The target was the UPF0235 protein Chro_0336 from Cyanophyceae, or possibly one domain of it: MHKKVKVTPNSKHPAIKEEPDGSLTVHLKSPPINGKANQELIQLLAKKFEIPKTRIKIKSGLVSRQKLIEIDLN

The starting binder was a nanobody (VHH): EVQLVESGGGLVQPGGSLTLSCAASGSLSDYSLVAWYRQAPGKKRELVAGIFSSGITLYADSVKGRFTISRDNAKNSVYLQMNSLRAEDTAVYYCAVFDYDTGEPSHWGQGTLVTVSS

In silico complex, binder last:
């Protein structure tokens, strides 16, 4: 299962918004350096979806604000 | 223990539509995710669509744009609207719920058969 995510780093308050097209806009506190934003993204999605972090992977866009997320739900 | 009952399956022509329903005996808000799976003969069961407690939805690439999952918490029900049906959509469709923080289904319905044939 895939989900398109647009990341906004350096935000004061973390947030997740579902857009009308089914994509997510995710606001992160972390700066976009050394994978810190990517780690926070995975943690925030796991908490939001209430599933283990190991079910969530960044499939593409590791250095981009536009990411494709894989969610493995067997 | 929740009991899940699927309904709305049947025989439909290619290009047609069906609405599946999943009625729960208890509150669906007690679960992190409600999902539709399907299994065609000789194939592995596959996730078709899901709706999280937050309202966020997921779809398999093969059904995206054709199927829509929705939830009615007042009726403890989840629906799958299936449009533009194809022969490859022929399967038994199962409703399932996920306990929080597991990432796996904990309870299943018995299934409803969808046949897409001319």
């Amino acid at each position: 299962m895939h989900k398109k995510v647009k990341v906004t780093p350096n935000s004061k308050h973390p947030a997740i918004k579902e857009e009308p097209d089914g994509s997510l806009t995710v606001h992160l506190k972390s700066p976009p350096i050394n994978g810190k934003a990517n780690q926070e993204l995975i943690q925030l999605l796991a908490k939001k979806f209430e599933i283990p972090k190991t079910r969530i992977k960044i499939k593409s866009g590791l250095v981009s604000r536009q990411k494709l997320i894989e969610i493995d739900l067997n | 223990e929740v009991q899940l009952v699927e309904s709305g399956g049947g025989l439909v022509q290619p290009g047609g539509s069906l609405t599946l329903s999943c009625a729960a005996s208890g509150s669906l808000s007690d679960y992190s995710l409600v999902a539709w799976y399907r299994q065609a003969p000789g194939k592995k069961r596959e996730l078709v669509a899901g709706i999280f407690s937050s309202g966020i939805t997921l779809y398999a690439d093969s059904v995206k744009g054709r199927f829509t999952i929705s939830r009615d918490n007042a009726k403890n029900s989840v629906y799958l609207q299936m449009n533009s049906l194809r022969a490859e959509d022929t399967a038994v469709y199962y409703c399932a719920v996920f306990d929080y923080d597991t990432g796996e289904p904990s309870h299943w319905g018995q299934g409803t058969l969808v046949t897409v044939s001319s």

The site combined a hydrophobic patch, formed by target Met1, Leu24, Phe49, Ile71 and Leu73, with charged neighbors including Glu18, Lys48, Glu50 and Arg55. The nanobody's CDR2 lay against target Lys48, Phe49 and the nearby strands, while CDR3 reached target Glu50 and Arg55. Binder Leu33, Tyr37, Leu47 and Phe98 gathered around target Leu73. Numbering is sequential along each chain and follows no antibody scheme. All structures and binding effects here were inferred by computation, not observed experimentally.

Each variant was built on the current lead, initially the starting design, and compared with it. All swaps were in the binder.

The first variant, p.Gly103Met, was computed to be unfavorable. In CDR3, Gly103 only grazed target Ile51, Pro52, Arg55, Asp72 and Leu73, and with methionine the complex could not be modelled reliably. There may have been too little room for a side chain.

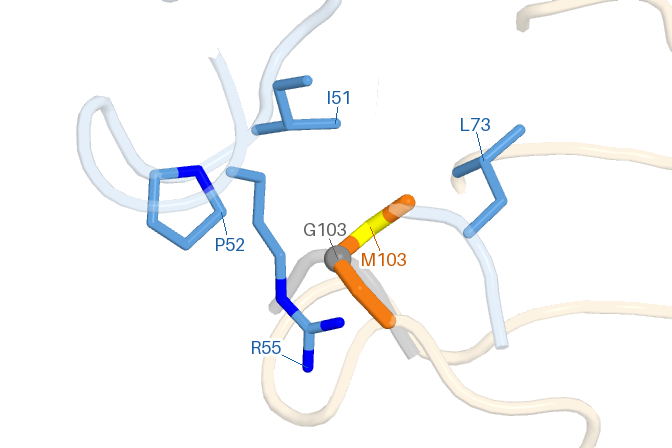
The p.Gly103Met swap, with the old residue in gray, the new one in orange and target Ile51, Pro52, Arg55 and Leu73 in blue. Only one of the repeated predictions is pictured each time, with dashes for its possible hydrogen bonds; the text goes by what most predictions agree on, which may be fewer bonds.

An aromatic ring at the same position, p.Gly103Tyr, was computed to be strongly unfavorable. Again no dependable binding arrangement emerged, so there were no new contacts to interpret, although a rigid ring would plausibly be hard to fit so near the target.

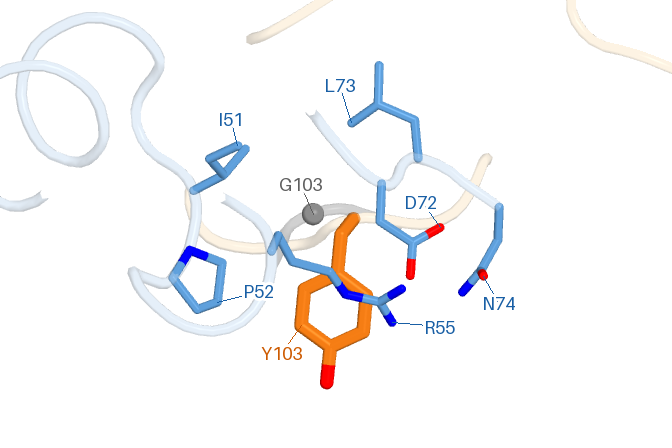
The p.Gly103Tyr swap beside target Ile51, Pro52, Arg55 and Asp72 to Asn74.

With p.Gly103Gln, the computed effect was also strongly unfavorable, and the binder's placement stayed uncertain. A polar side chain had not helped, which suggested that glycine's small size or backbone freedom mattered more than polarity. The starting design remained the current lead.

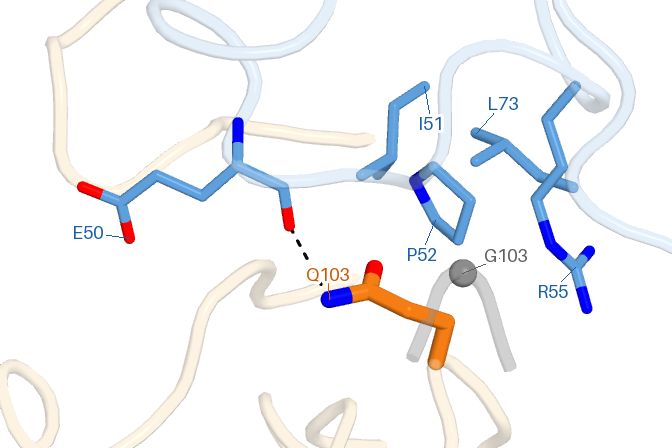
The p.Gly103Gln swap with target Glu50, Ile51, Pro52, Arg55 and Leu73.

Nearby in CDR3, p.Asp101Asn was computed to be favorable and became the current lead. Both residues made the same backbone-to-backbone hydrogen bond with target Glu50, so the contacts did not explain the gain. A reasonable inference was electrostatic: asparagine kept aspartate's shape while removing a negative charge near the target's carboxylate.

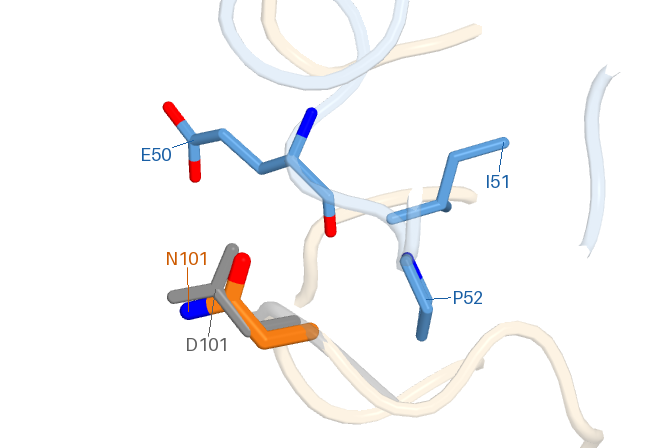
The p.Asp101Asn swap next to target Glu50, Ile51 and Pro52.

The p.Phe98Trp variant was computed to be unfavorable and was set aside. Phe98 in CDR3 had rested on target Leu73. Tryptophan kept that contact and reached target Arg55, while binder Leu47 gained a backbone hydrogen bond to target Asn74. The added contacts did not account for the decline, though the larger ring may have been awkward to accommodate.

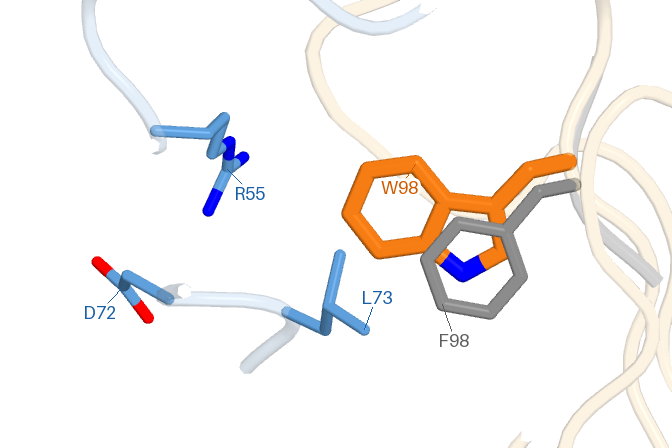
The p.Phe98Trp swap with target Arg55, Asp72 and Leu73.

In CDR2, p.Ile56Arg was computed to be strongly unfavorable. Isoleucine had nestled among target Glu18, Leu24, Lys48 and Phe49, whereas the arginine variant could not be placed with confidence. Despite the nearby glutamate, a long, charged side chain probably suited this partly hydrophobic recess poorly.

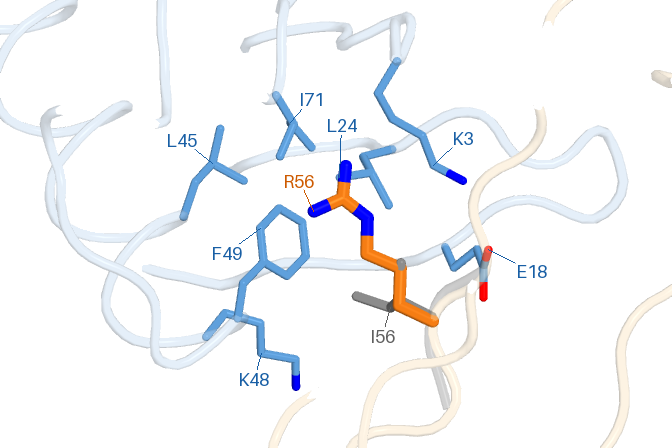
The p.Ile56Arg variant overlaid on the earlier design's pose, with target residues including Glu18, Leu24, Lys48 and Phe49.

The CDR3 swap p.Tyr100Lys was computed to be favorable and joined Asn101 in the current lead. Tyrosine had simply leaned on target Glu50; lysine preserved that packing and added a salt bridge. Binder Ser32 now touched the same glutamate, and binder Ser53 hydrogen-bonded to it. The backbone bond from binder Asn101 was lost, while one formed between binder Thr102 and target Arg55. Charge complementarity probably drove the gain, in keeping with the earlier removal of aspartate.

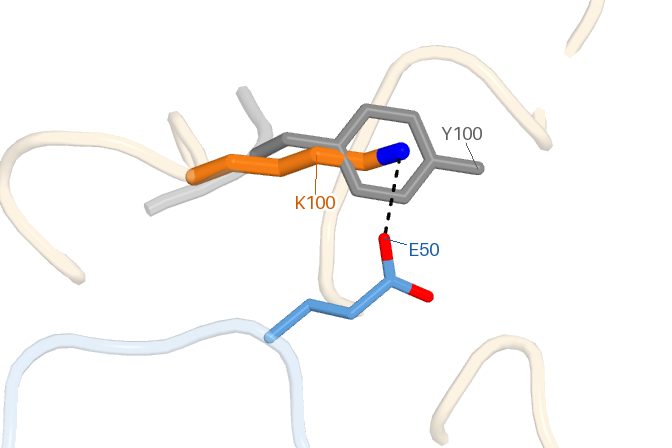
The p.Tyr100Lys swap and target Glu50.

For p.Phe52Ile in CDR2, the computed result was unfavorable. Isoleucine retained phenylalanine's contact with target Phe49 and also touched target Lys48. Binder Thr57 and Leu58 gained contacts, but binder Ser53 lost its hydrogen bond to target Glu50 and binder Ser54 left target Lys48. The aromatic ring may have helped seat this loop.

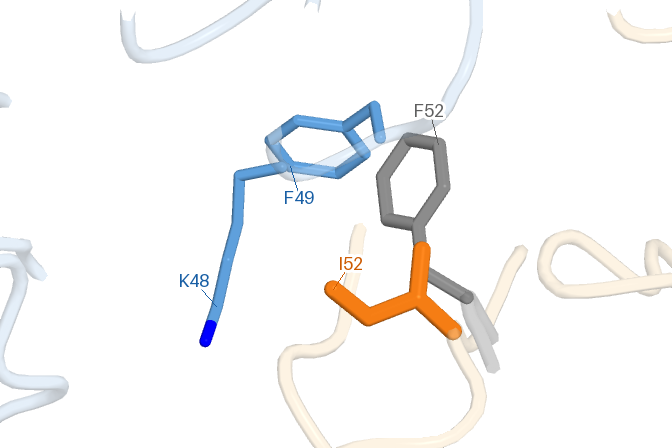
The p.Phe52Ile swap beside target Lys48 and Phe49.

Back in CDR3, p.Gly103Trp was computed to be strongly unfavorable. Tryptophan lay against target Glu50, Ile51 and Pro52, where glycine had made little contact. However, binder Ser32 and Ser53 lost hold of target Glu50, and binder Tyr37 lost its hydrogen bond to the backbone of target Leu73. Bulk here apparently bought local packing at the expense of the wider interface.

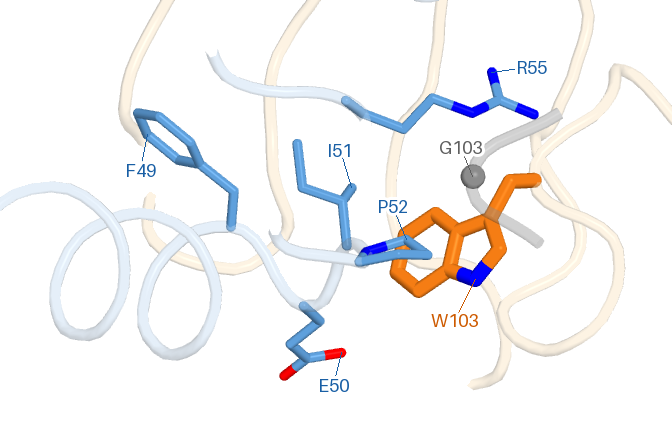
The p.Gly103Trp swap with target Phe49 to Pro52 and Arg55.

The CDR1 swap p.Leu33Met was computed to be essentially neutral and was not carried forward. Methionine met target Leu73 just as leucine had, suggesting that either medium-sized hydrophobic side chain could serve.

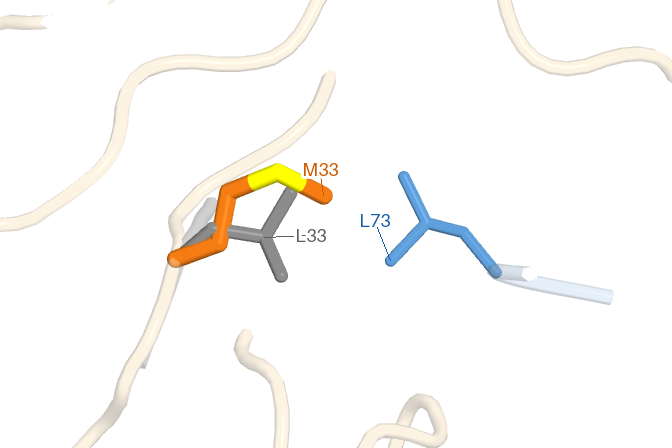
The p.Leu33Met swap next to target Leu73.

Removing a CDR2 side chain with p.Phe52Gly was computed to be strongly unfavorable. The packing against target Phe49 disappeared, and glycine made no lasting contact. Some contacts formed elsewhere, but binder Ile56 stopped packing against target Glu18, as did binder Lys100 against target Glu50. Deleting the ring probably left a gap and loosened the loop.

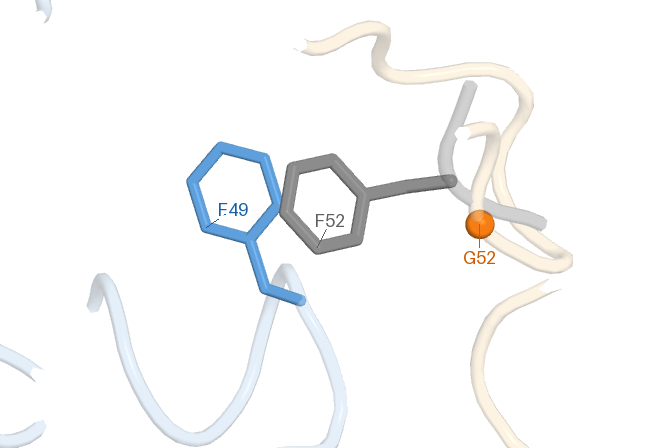
The p.Phe52Gly swap and target Phe49.

The pair p.Val34Thr + p.Phe98Thr was computed to be favorable, and both swaps entered the current lead. Position 34 in CDR1 had no persistent target contact before or after, while Thr98 in CDR3 only brushed target Leu73, against which phenylalanine had packed. The contacts therefore did not explain the gain. A smaller residue at 98 might have let CDR3 settle more comfortably, consistent with the tryptophan result, but neither threonine was tested alone and neither could be credited individually.

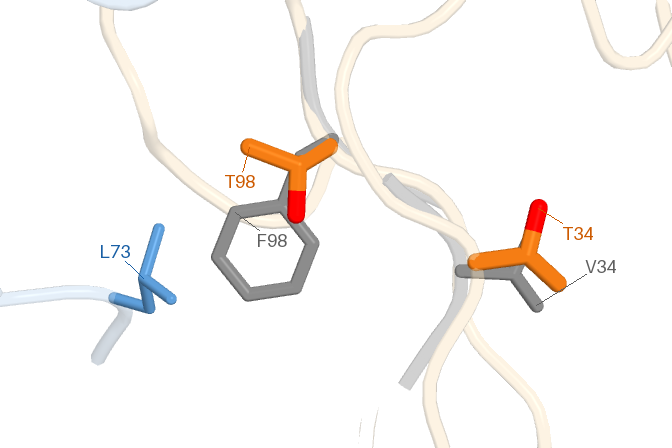
The p.Val34Thr + p.Phe98Thr swaps with target Leu73.

On that background, p.Phe52Thr was computed to be unfavorable. Threonine still touched target Phe49, as binder Leu58 now did, and binder Glu104 reached target Asn74. Yet, as with isoleucine, binder Ser53 and Ser54 lost their respective contacts with target Glu50 and Lys48. Smaller, branched side chains seemed only partial substitutes for the ring.

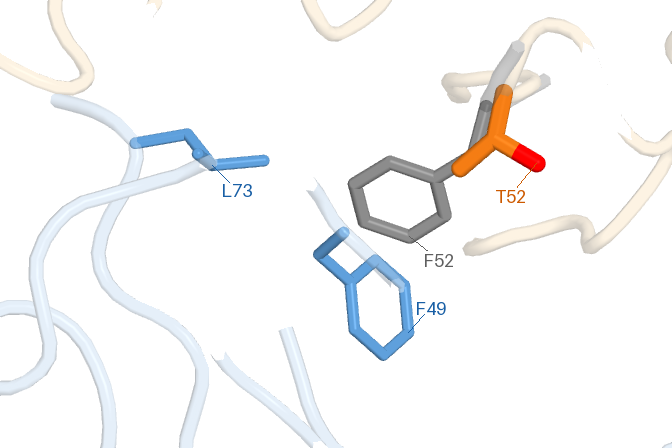
The p.Phe52Thr swap beside target Phe49 and Leu73.

Together, p.Ser32Ala + p.Ser54Ile were computed to make little difference and were not kept. In CDR1, alanine gave up serine's packing against target Glu50 for glancing contacts. In CDR2, isoleucine kept the contact with target Lys48 and added target Phe49. Packing also shifted elsewhere, with binder Phe52 gaining target Leu73 and binder Leu58 losing target Ile71. Gains and losses may have cancelled, or both swaps may have mattered little.

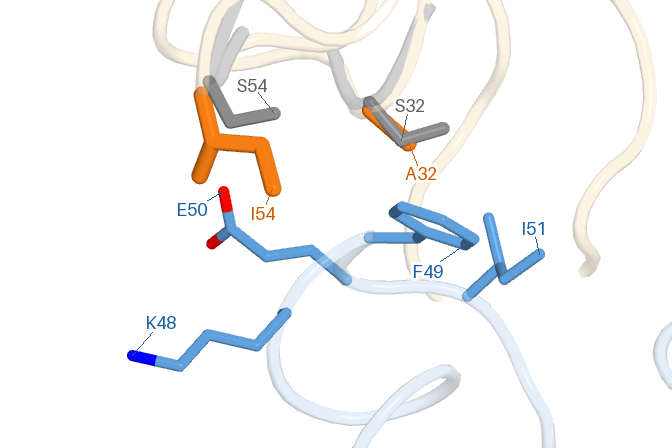
The p.Ser32Ala + p.Ser54Ile swaps with target Lys48, Phe49, Glu50 and Ile51.

The combination p.Ile56Met + p.Lys100Arg was computed to be unfavorable. Arginine preserved lysine's packing and salt bridge with target Glu50, but methionine lacked isoleucine's contact with target Phe49. Binder Ser54 also lost target Lys48, and binder Thr57 lost a backbone hydrogen bond to target Glu18. The visible losses clustered in CDR2, although the paired swaps left the cause unresolved.

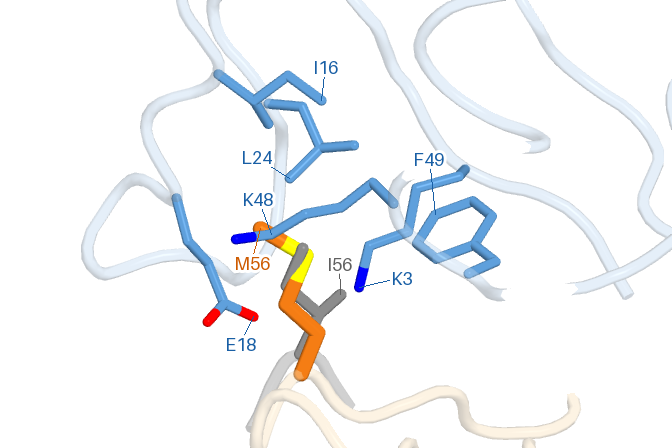
The p.Ile56Met swap with target residues including Glu18, Leu24, Lys48 and Phe49.

In CDR2, p.Ser53Asn was computed to be about neutral, so serine stayed. Both residues hydrogen-bonded to target Glu50, suggesting that a hydroxyl or an amide could act as the donor.

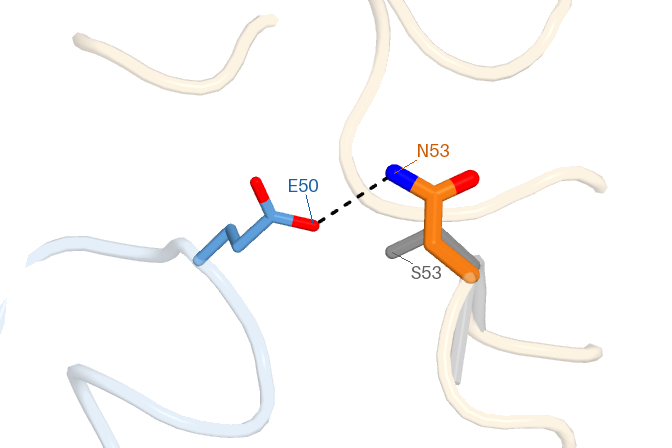
The p.Ser53Asn swap next to target Glu50.

Reversing a CDR3 charge with p.Glu104Arg was likewise computed to be roughly neutral, leaving the current lead unchanged. The salt bridge to target Arg55 gave way to neighboring positive charges, though the packing persisted. Arginine also hydrogen-bonded to the backbone of target Asn74, a residue that binder Pro105 now touched. Those additions may have compensated, or the salt bridge may have been worth little.

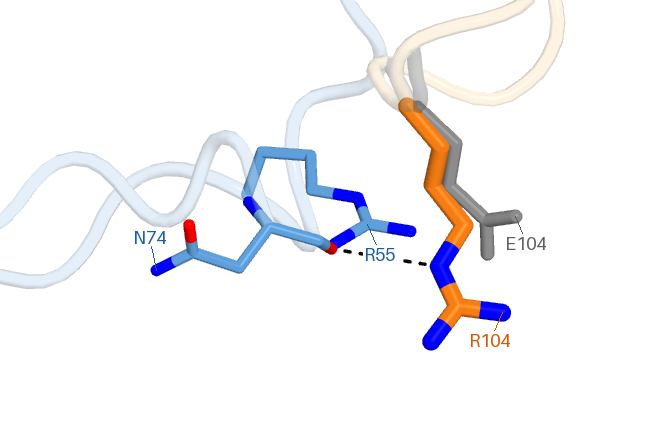
The p.Glu104Arg swap with target Arg55 and Asn74.

The computed effect of p.Leu58Glu in CDR2 was strongly unfavorable. Leucine had sat against target Met1, Lys3 and Ile71, and glutamate yielded no trustworthy model of the complex. Burying a carboxylate on this largely nonpolar surface probably cost more than the target lysine could repay.

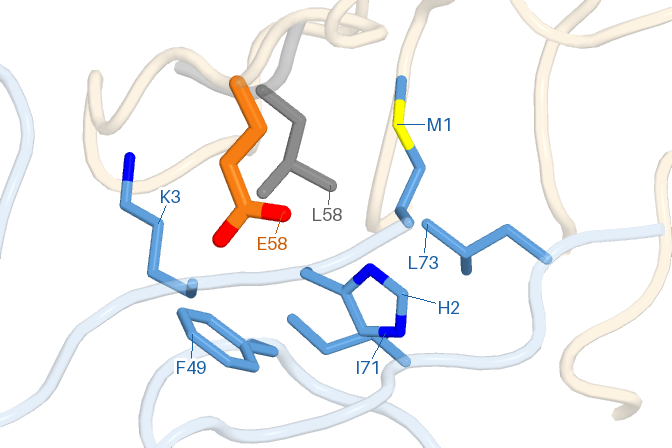
The p.Leu58Glu variant overlaid on the earlier design's pose, with target residues including Met1, Lys3 and Ile71.

In CDR1, p.Ser32Phe was computed to be strongly unfavorable. Serine had rested against target Glu50, whereas the ring met target Ile51. Although new contacts appeared elsewhere, binder Tyr37 lost its hydrogen bond to target Leu73, binder Lys100 its packing against target Glu50, and binder Thr102 its bond to target Arg55. As with tryptophan at 103, the bulk seemed to shift the nanobody's seating.

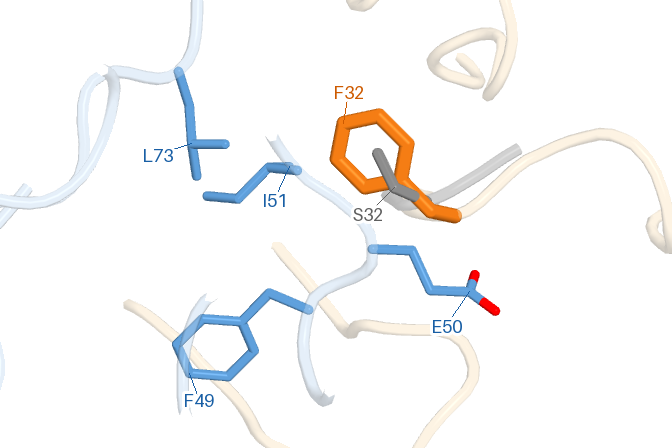
The p.Ser32Phe swap with target Phe49, Glu50, Ile51 and Leu73.

The best design overall carried p.Val34Thr + p.Phe98Thr + p.Tyr100Lys + p.Asp101Asn. It was computed to be far more favorable than the start, and its interface was predicted with confidence.

Its sequence was: EVQLVESGGGLVQPGGSLTLSCAASGSLSDYSLTAWYRQAPGKKRELVAGIFSSGITLYADSVKGRFTISRDNAKNSVYLQMNSLRAEDTAVYYCAVTDKNTGEPSHWGQGTLVTVSS

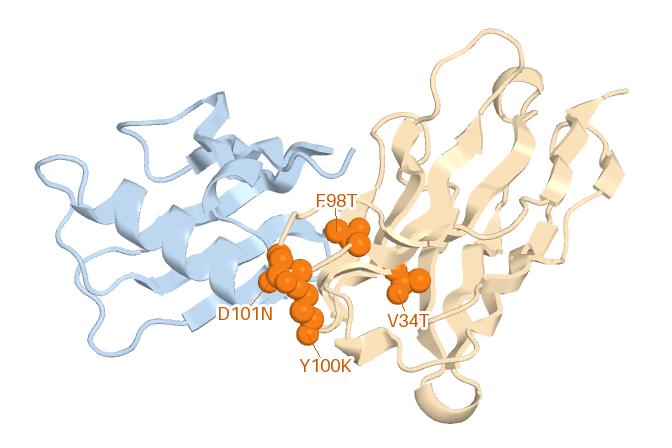
The whole final complex, with the target in pale blue, the binder in pale orange and side chains that differ from the start as orange spheres.

Taken together, the predictions favored a binder that covered the target's hydrophobic patch and complemented target Glu50. In CDR2, that meant aromatic Phe52 against target Phe49, with aliphatic Ile56 and Leu58 on the adjoining surface. Around target Glu50, it meant a positive side chain at binder position 100, a neutral one at 101 and a hydrogen-bond donor at 53. Target Leu73 accepted leucine or methionine at binder position 33 and was also held by framework Tyr37 and Leu47, which were never varied. Threonines at binder positions 34 and 98 were favored as a pair, while position 104 tolerated either charge. The predictions argued against replacing the binder's Phe52 ring with something smaller, putting charge at 56 or 58, placing a large ring at 32, enlarging the ring at 98, or giving up glycine at 103.